How does a binder grip a surface where greasy side chains lie right beside charged ones? That is the problem at this site on precorrin-2 dehydrogenase from Gammaproteobacteria, where leucines and isoleucines sit among lysines, arginines and acidic residues. The binder is a nanobody, numbered sequentially along its chain. All structures and outcomes here are computed predictions, not measurements.

Target sequence: MTALYPLALKLTHKKVLIVGAGKVALRKLTGLLDTGAEITVVSPEILPEIQKITQIKIIERPFESEDVKGFHIIYAATNQPAVNDSVAQNIEDWQWFDDTANPQTSSFYTPAVVRVDGLVVAISTENKDPVRAKSVKQKLTDFLLGSIKS

Starting nanobody, the first lead: EVQLVESGGGLVQPGGSLRLSCAASGRTSIIYLMAWFRQAPGQEREFVAGIFARSGTTLYADSVRGRFTNSRDNSKNTLYLQMNSLRAEDTAVYYCAALPVSPDFDLSSDKLYLYWGQGTLVTVSS

Structure prediction before any mutation:
Amino acid sequence: MTALYPLALKLTHKKVLIVGAGKVALRKLTGLLDTGAEITVVSPEILPEIQKITQIKIIERPFESEDVKGFHIIYAATNQPAVNDSVAQNIEDWQWFDDTANPQTSSFYTPAVVRVDGLVVAISTENKDPVRAKSVKQKLTDFLLGSIKS
Amino acid sequence: EVQLVESGGGLVQPGGSLRLSCAASGRTSIIYLMAWFRQAPGQEREFVAGIFARSGTTLYADSVRGRFTNSRDNSKNTLYLQMNSLRAEDTAVYYCAALPVSPDFDLSSDKLYLYWGQGTLVTVSS
Repeated sequence: MTALYPLALKLTHKKVLIVGAGKVALRKLTGLLDTGAEITVVSPEILPEIQKITQIKIIERPFESEDVKGFHIIYAATNQPAVNDSVAQNIEDWQWFDDTANPQTSSFYTPAVVRVDGLVVAISTENKDPVRAKSVKQKLTDFLLGSIKS
Repeated sequence: EVQLVESGGGLVQPGGSLRLSCAASGRTSIIYLMAWFRQAPGQEREFVAGIFARSGTTLYADSVRGRFTNSRDNSKNTLYLQMNSLRAEDTAVYYCAALPVSPDFDLSSDKLYLYWGQGTLVTVSS
């Protein structure tokens, strides 16, 4: 496995599609809400927590192959592998794609991310130790929050 | 530190309107998300509305969607809650809260918010 290259992306006016609207989709969505991205969520069922959010486009139906057109970043975040595979089959090379259930087809990963005190800190084990990434994220969050309380 | 001070509470008849304000001061650049919560006597504190500090993206509890509007003044560190079509069940102490770190999920959980105001009482009664 080759090394991953970390980036900080400017997402203002960039179009992001999230296929799926369960807890995995909610985690991806939550990280994007303060970025200025133009977010669309498509799923036949939408979590109430996602329904609360304004200024995102919600399409409450199954994914259709034409849905990927014009999006810069696409997440396949359903619990149905056939739907996720259909998304992967319809993307173009210039579109950045993450299949949350099948990382082998992804062209990028989202690391564990902390946003605090004007910092954005990304923590990645390059998918080798997600438990460690989560633990380090929590410790770093606690440390950085302690610094701003003083 | 971030300090939050609410104002604008009072007594109003059903169907009436009130506008709450939350003035933020101190190190306000650290704020990621601001929210309104409310607590009626003997009840758990519940989420009302939220707004992301940079994008302005808003969220609303189902019970207030379409009746309440959350907004910020661009030139001030002040959060507003415009409350229209008020009902008896809207009676509560309303709290302003601020979250200085990106959460993993459920933005409506009061356990995520670090900074809190002292609250302002809204009473909806005939």

L107 in the binder's CDR3 lightly brushes target T30 and L33. Which way does L107H move binding?

Result: Sharply downward, in the prediction. The variant has no reliably modelled position on the target. Leucine's contact is light, but a polar ring may be a poor fit beside target L33.

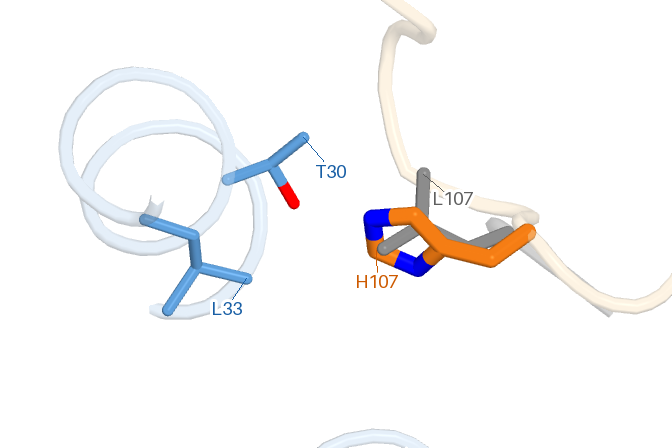
L107H beside target T30 and L33, with the old side chain gray, the new one orange and target residues blue. In every panel, a dashed line is a polar contact in that particular model; the description keeps to bonds found in a majority of the models.

L59 in CDR2 rests against target K52 and I53. Is the L59M variant at least as good as the current lead?

Result: Yes, it is predicted to match it, and the lead stays. Methionine keeps the I53 contact but loses K52, suggesting that another flexible, nonpolar side chain can do the job.

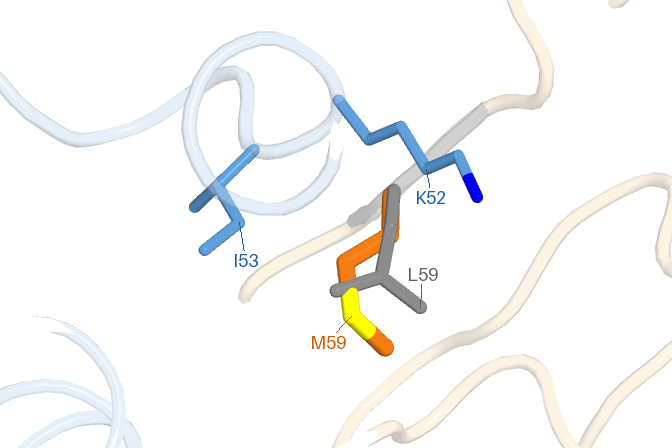
L59M with target K52 and I53.

F52 in CDR2 lies against target L33 and D34. Does F52H improve affinity?

Result: No, predicted affinity drops steeply, and no dependable binding arrangement emerges. Histidine keeps a ring but adds polarity, which probably suits target L33 badly.

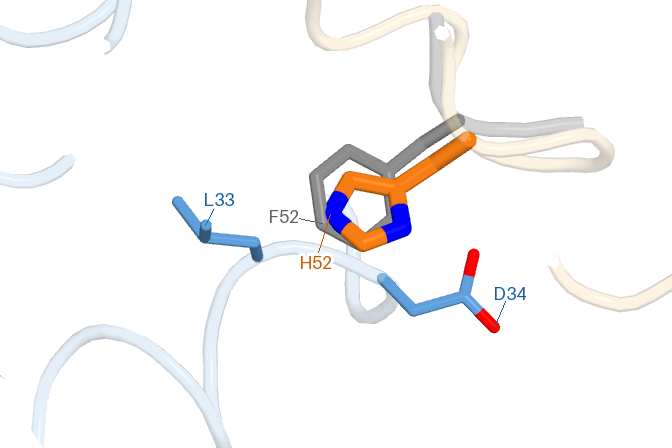
F52H with target L33 and D34.

S55 in CDR2 hydrogen-bonds to target D34 and the backbone of target L33. Is complex formation favoured or disfavoured by S55V?

Result: Neither, as modelled, so serine stays. Valine gives up the hydrogen bonds but still touches D34. Binder R54 trades its backbone hydrogen bond to D34 for a salt bridge, which may compensate.

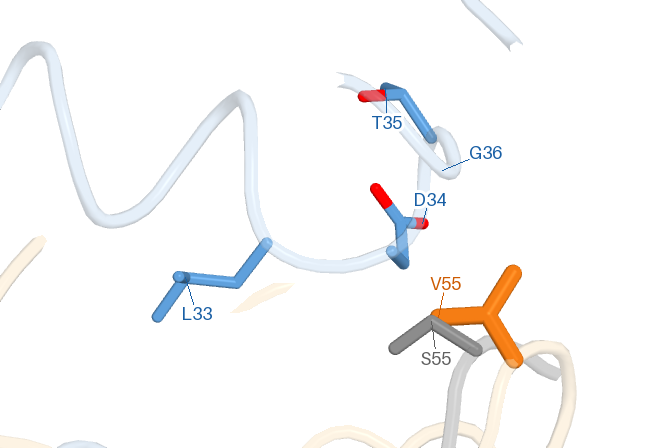
S55V with target L33, D34, T35 and G36.

F105 in CDR3 makes no lasting contact with the target. True or false: the F105G variant would outperform the current lead.

Result: True, it is predicted to bind better and becomes the lead. Glycine sits lightly against target L26, R27 and T30, while binder E1, F47 and D106 gain contacts with target K149, K52 and E49, respectively. Removing an idle ring and freeing the backbone may let the loop settle closer.

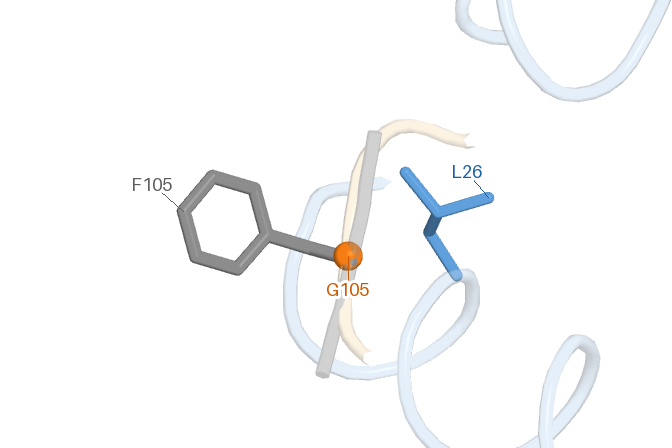
F105G near target L26.

Y115 in CDR3 only grazes target I148. In which direction does Y115W shift binding?

Result: Predicted binding holds level, and tyrosine stays. Tryptophan also just grazes I148, and binder E1 loses its contact with target K149. The larger ring apparently finds nothing more to grip.

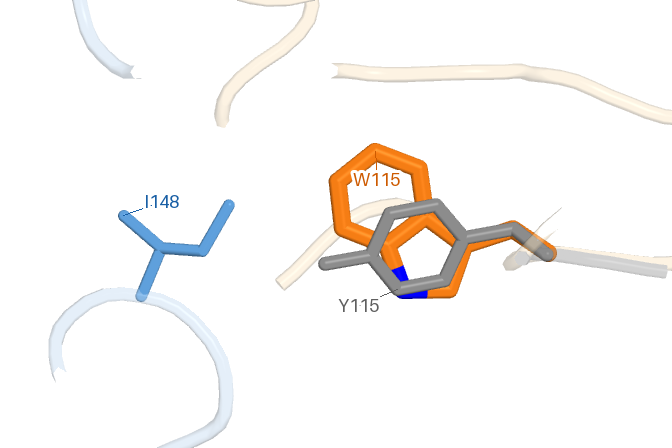
Y115W with target I148.

Binder L59 still contacts target K52 and I53. Does the L59K variant at least equal the current lead?

Result: No, it is predicted to fall far short, with no trustworthy placement on the target. Since methionine is tolerated, the likely trouble is a positive charge next to target K52 and nonpolar I53.

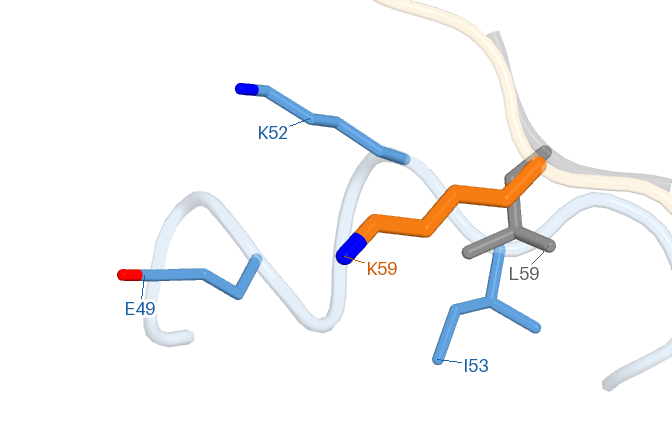
L59K with target E49, K52 and I53.

Binder F52 and S55 both engage target L33 and D34, the serine through hydrogen bonds. Do F52W and S55G together raise affinity?

Result: No, computed affinity falls a long way. Tryptophan still contacts both residues, but glycine scarcely reaches D34. Binder R54 loses its hold on D34, and binder L107 its contact with target T30. A bulky ring may push the loops away, or glycine may loosen CDR2; the pair cannot be separated.

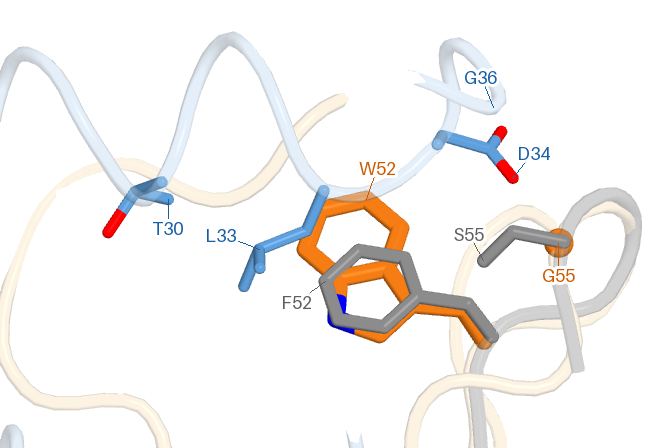
F52W and S55G with target T30, L33, D34 and G36.

In CDR3, P100 leans on target I148 and S108 on target K52. Do P100M and S108N together favour or disfavour the complex?

Result: They disfavour it in the prediction. Methionine leaves I148 and skims target R115, V116 and D117, while asparagine hardly meets K52. Binder Y32 and V101 gain contacts, but E1 and F47 lose theirs, and S55 loses a hydrogen bond to target D34. Losing proline's rigidity could reshape the loop, though either replacement may be responsible.

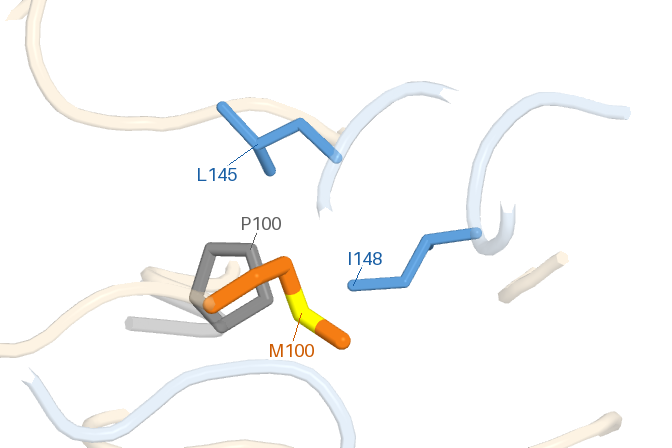
P100M with target L145 and I148.

Binder F52 contacts target L33 and D34, while T58 in CDR2 hydrogen-bonds to target T54 and Q55 through both backbone and side chain. True or false: F52L with T58L would beat the current lead.

Result: True, the pair is predicted to bind better, and both replacements carry forward. Binder L52 touches only L33, a natural nonpolar partner. L58 keeps the backbone hydrogen bonds and lies against T54. Binder G105 gains a backbone hydrogen bond to target T30 and V101 reaches target L145, although R54 and L59 each lose an interaction. This variant alone cannot apportion the credit.

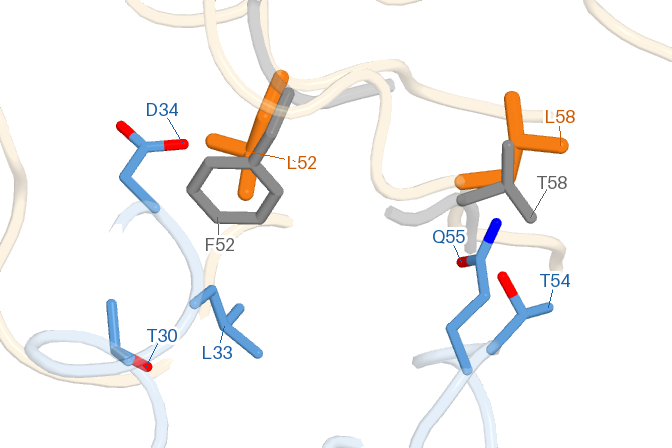
T58L and F52L with target T30, L33, D34, T54 and Q55.

Binder L58 holds target T54 and Q55, G105 bonds to target T30, and L114 in CDR3 rests on target K149. Which way does binding go with L58T, G105F and L114A together?

Result: Far downward, by prediction. Threonine restores side-chain hydrogen bonds to T54 and Q55, but neither phenylalanine nor alanine keeps a stable contact. Undoing the helpful glycine is a plausible cause, though shortening L114 may contribute.

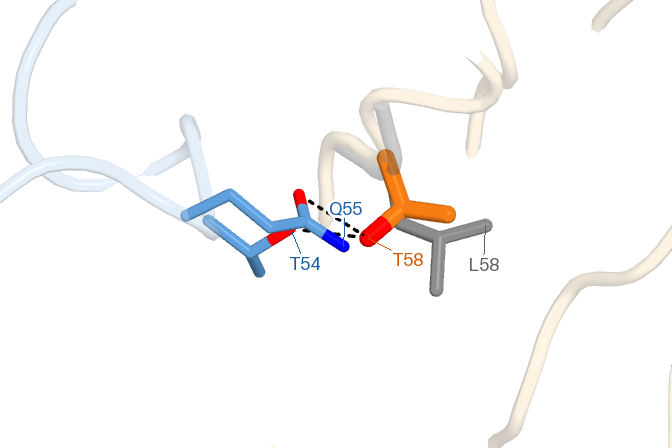
L58T with target T54 and Q55.

Binder L114 touches target K149. Does L114F meet the standard of the current lead?

Result: Yes, it is modelled as a match, and leucine stays. Phenylalanine keeps K149 and adds target L145, yet the extra nonpolar contact brings no evident gain.

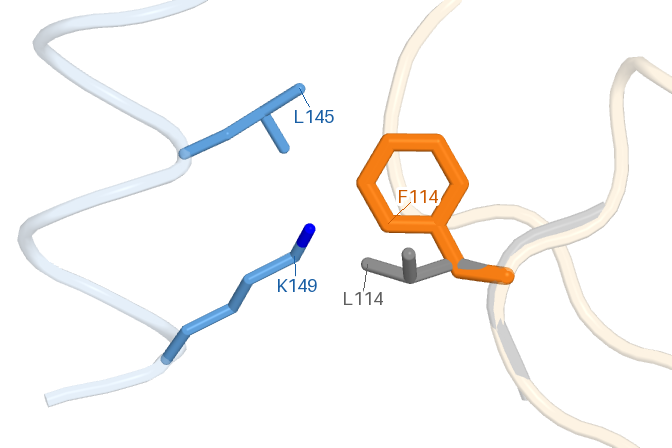
L114F with target L145 and K149.

In the current lead, binder L59 rests on target I53. Would L59R strengthen binding?

Result: No, expected affinity drops heavily, and the complex cannot be modelled with confidence. Arginine echoes lysine, reinforcing the inference that positive charge is unwelcome near target K52, even with acidic E49 close by.

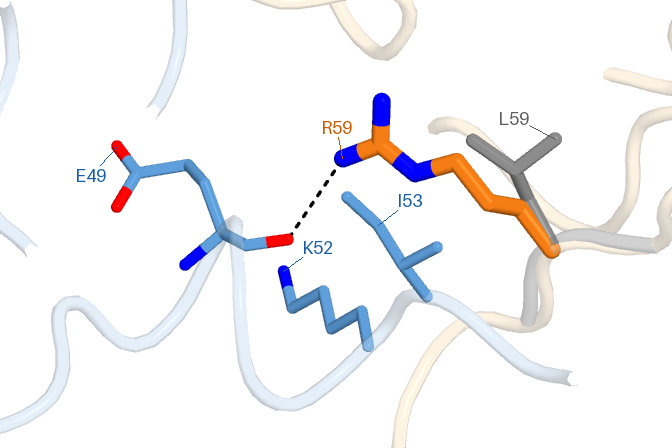
L59R with target E49, K52 and I53.

Binder L58 lies on target T54 and bonds through its backbone to T54 and Q55. Is complex formation helped or hindered by L58T alone?

Result: Neither, in the prediction, so leucine stays. Threonine keeps the backbone bonds and adds a side-chain bond to T54, while binder L59 regains target K52. The backbone seems to matter most here. This points to F52L as the source of the earlier paired gain, and to G105F, L114A or both for the triple variant's loss.

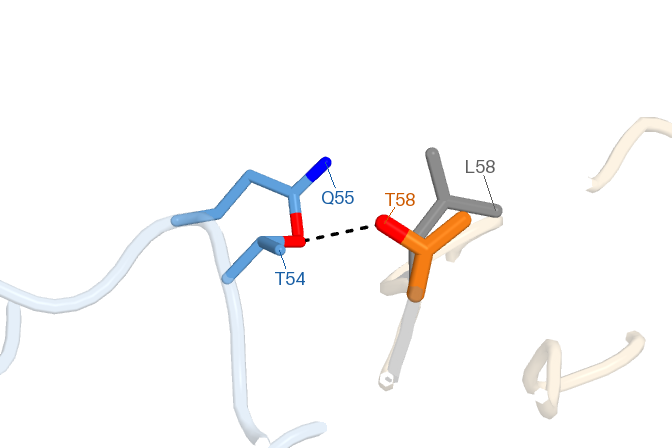
L58T with target T54 and Q55.

Binder L114 still leans on target K149. True or false: the L114H variant would outperform the current lead.

Result: False, the two are predicted to tie, and the lead is unchanged. Histidine touches target L145 instead of K149. With leucine, phenylalanine and histidine all comparable, this position appears permissive.

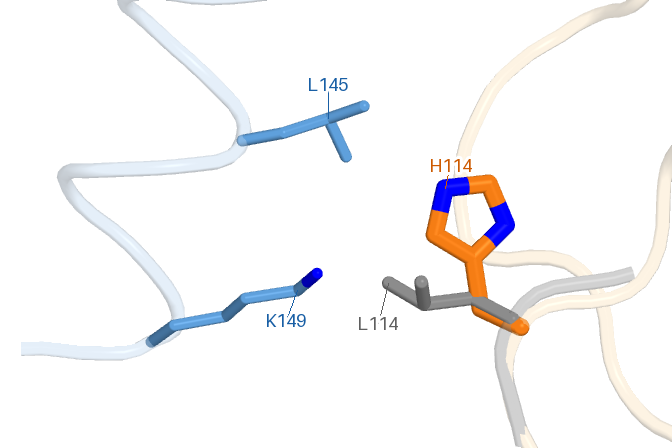
L114H with target L145 and K149.

I30 in CDR1 contacts target D117 and I148, and binder G105 bonds through its backbone to target T30. How does binding respond to I30M with G105S?

Result: Predicted binding deteriorates. Methionine keeps both contacts, and binder D104 gains one with target R27, but serine loses the hydrogen bond and only skims target L26 and T30. That fits a preference for glycine at binder position 105, although I30M cannot be cleared.

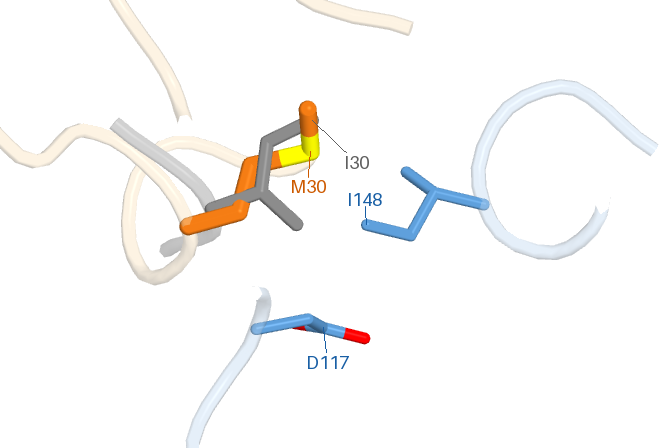
I30M with target D117 and I148.

T57 in CDR2 brushes target L33, I53, T54 and Q55. In CDR3, S102 hydrogen-bonds to the backbone of target R115, and D106 sits against the like-charged target E49. Is a variant with T57V, S102F and D106Y at least as good as the current lead?

Result: Yes, it is predicted to surpass it and becomes the lead. Valine makes the same faint contacts. Phenylalanine keeps the backbone-to-backbone bond with R115 and lies against both R115 and target D34. Tyrosine removes the charge clash and contacts target L26 and E49. Binder Y32 gains target V116 and a hydrogen bond to the G118 backbone, and binder V101 reaches target T141. Wider packing and less repulsion are plausible reasons, but no replacement is tested alone.

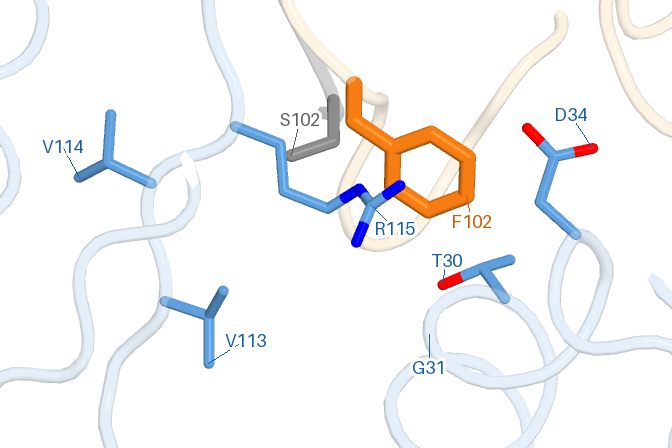
S102F with target T30, G31, D34, V113, V114 and R115.

That last variant is the best overall, carrying F52L, T57V, T58L, S102F, F105G and D106Y. It is predicted to bind far better than the start, with a confidently modelled interface.

Final sequence: EVQLVESGGGLVQPGGSLRLSCAASGRTSIIYLMAWFRQAPGQEREFVAGILARSGVLLYADSVRGRFTNSRDNSKNTLYLQMNSLRAEDTAVYYCAALPVFPDGYLSSDKLYLYWGQGTLVTVSS

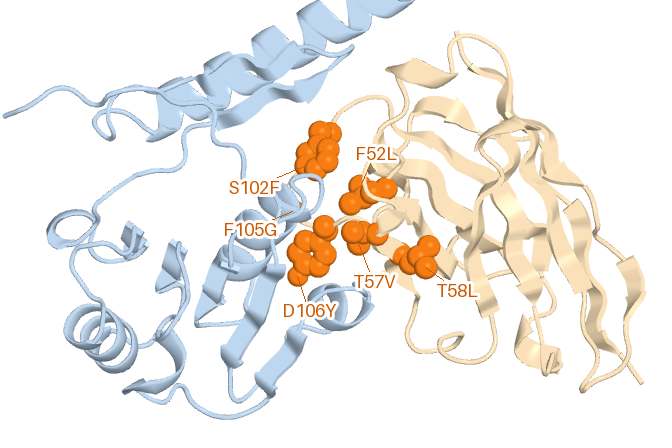
The final complex, with the target pale blue, the binder pale orange and side chains that differ from the start as orange spheres.

So what does this target want from a binder? The predictions favour nonpolar side chains around target L33, I53 and T30: leucine at binder positions 52 and 107, and leucine or methionine at 59. They favour glycine at 105, whose backbone bonds to target T30. Aromatic rings at 102 and 106 are favoured as part of a set with V57.

The modelled interface also rests on backbone hydrogen bonds from binder positions 58, 60 and 102 to target T54, K52 and R115, and on binder V101 against target V116, T141 and L145. Salt bridges join binder R27 to target D117, and binder D104 to target R27 and K137, though none is tested by replacement. Binder positions 55, 58, 114 and 115 allow some variety.

The predictions argue against positive charge at binder position 59, histidine at 52 or 107, and phenylalanine at 105. They also disfavour F52W with S55G, P100M with S108N, and I30M with G105S, each tested only as a pair.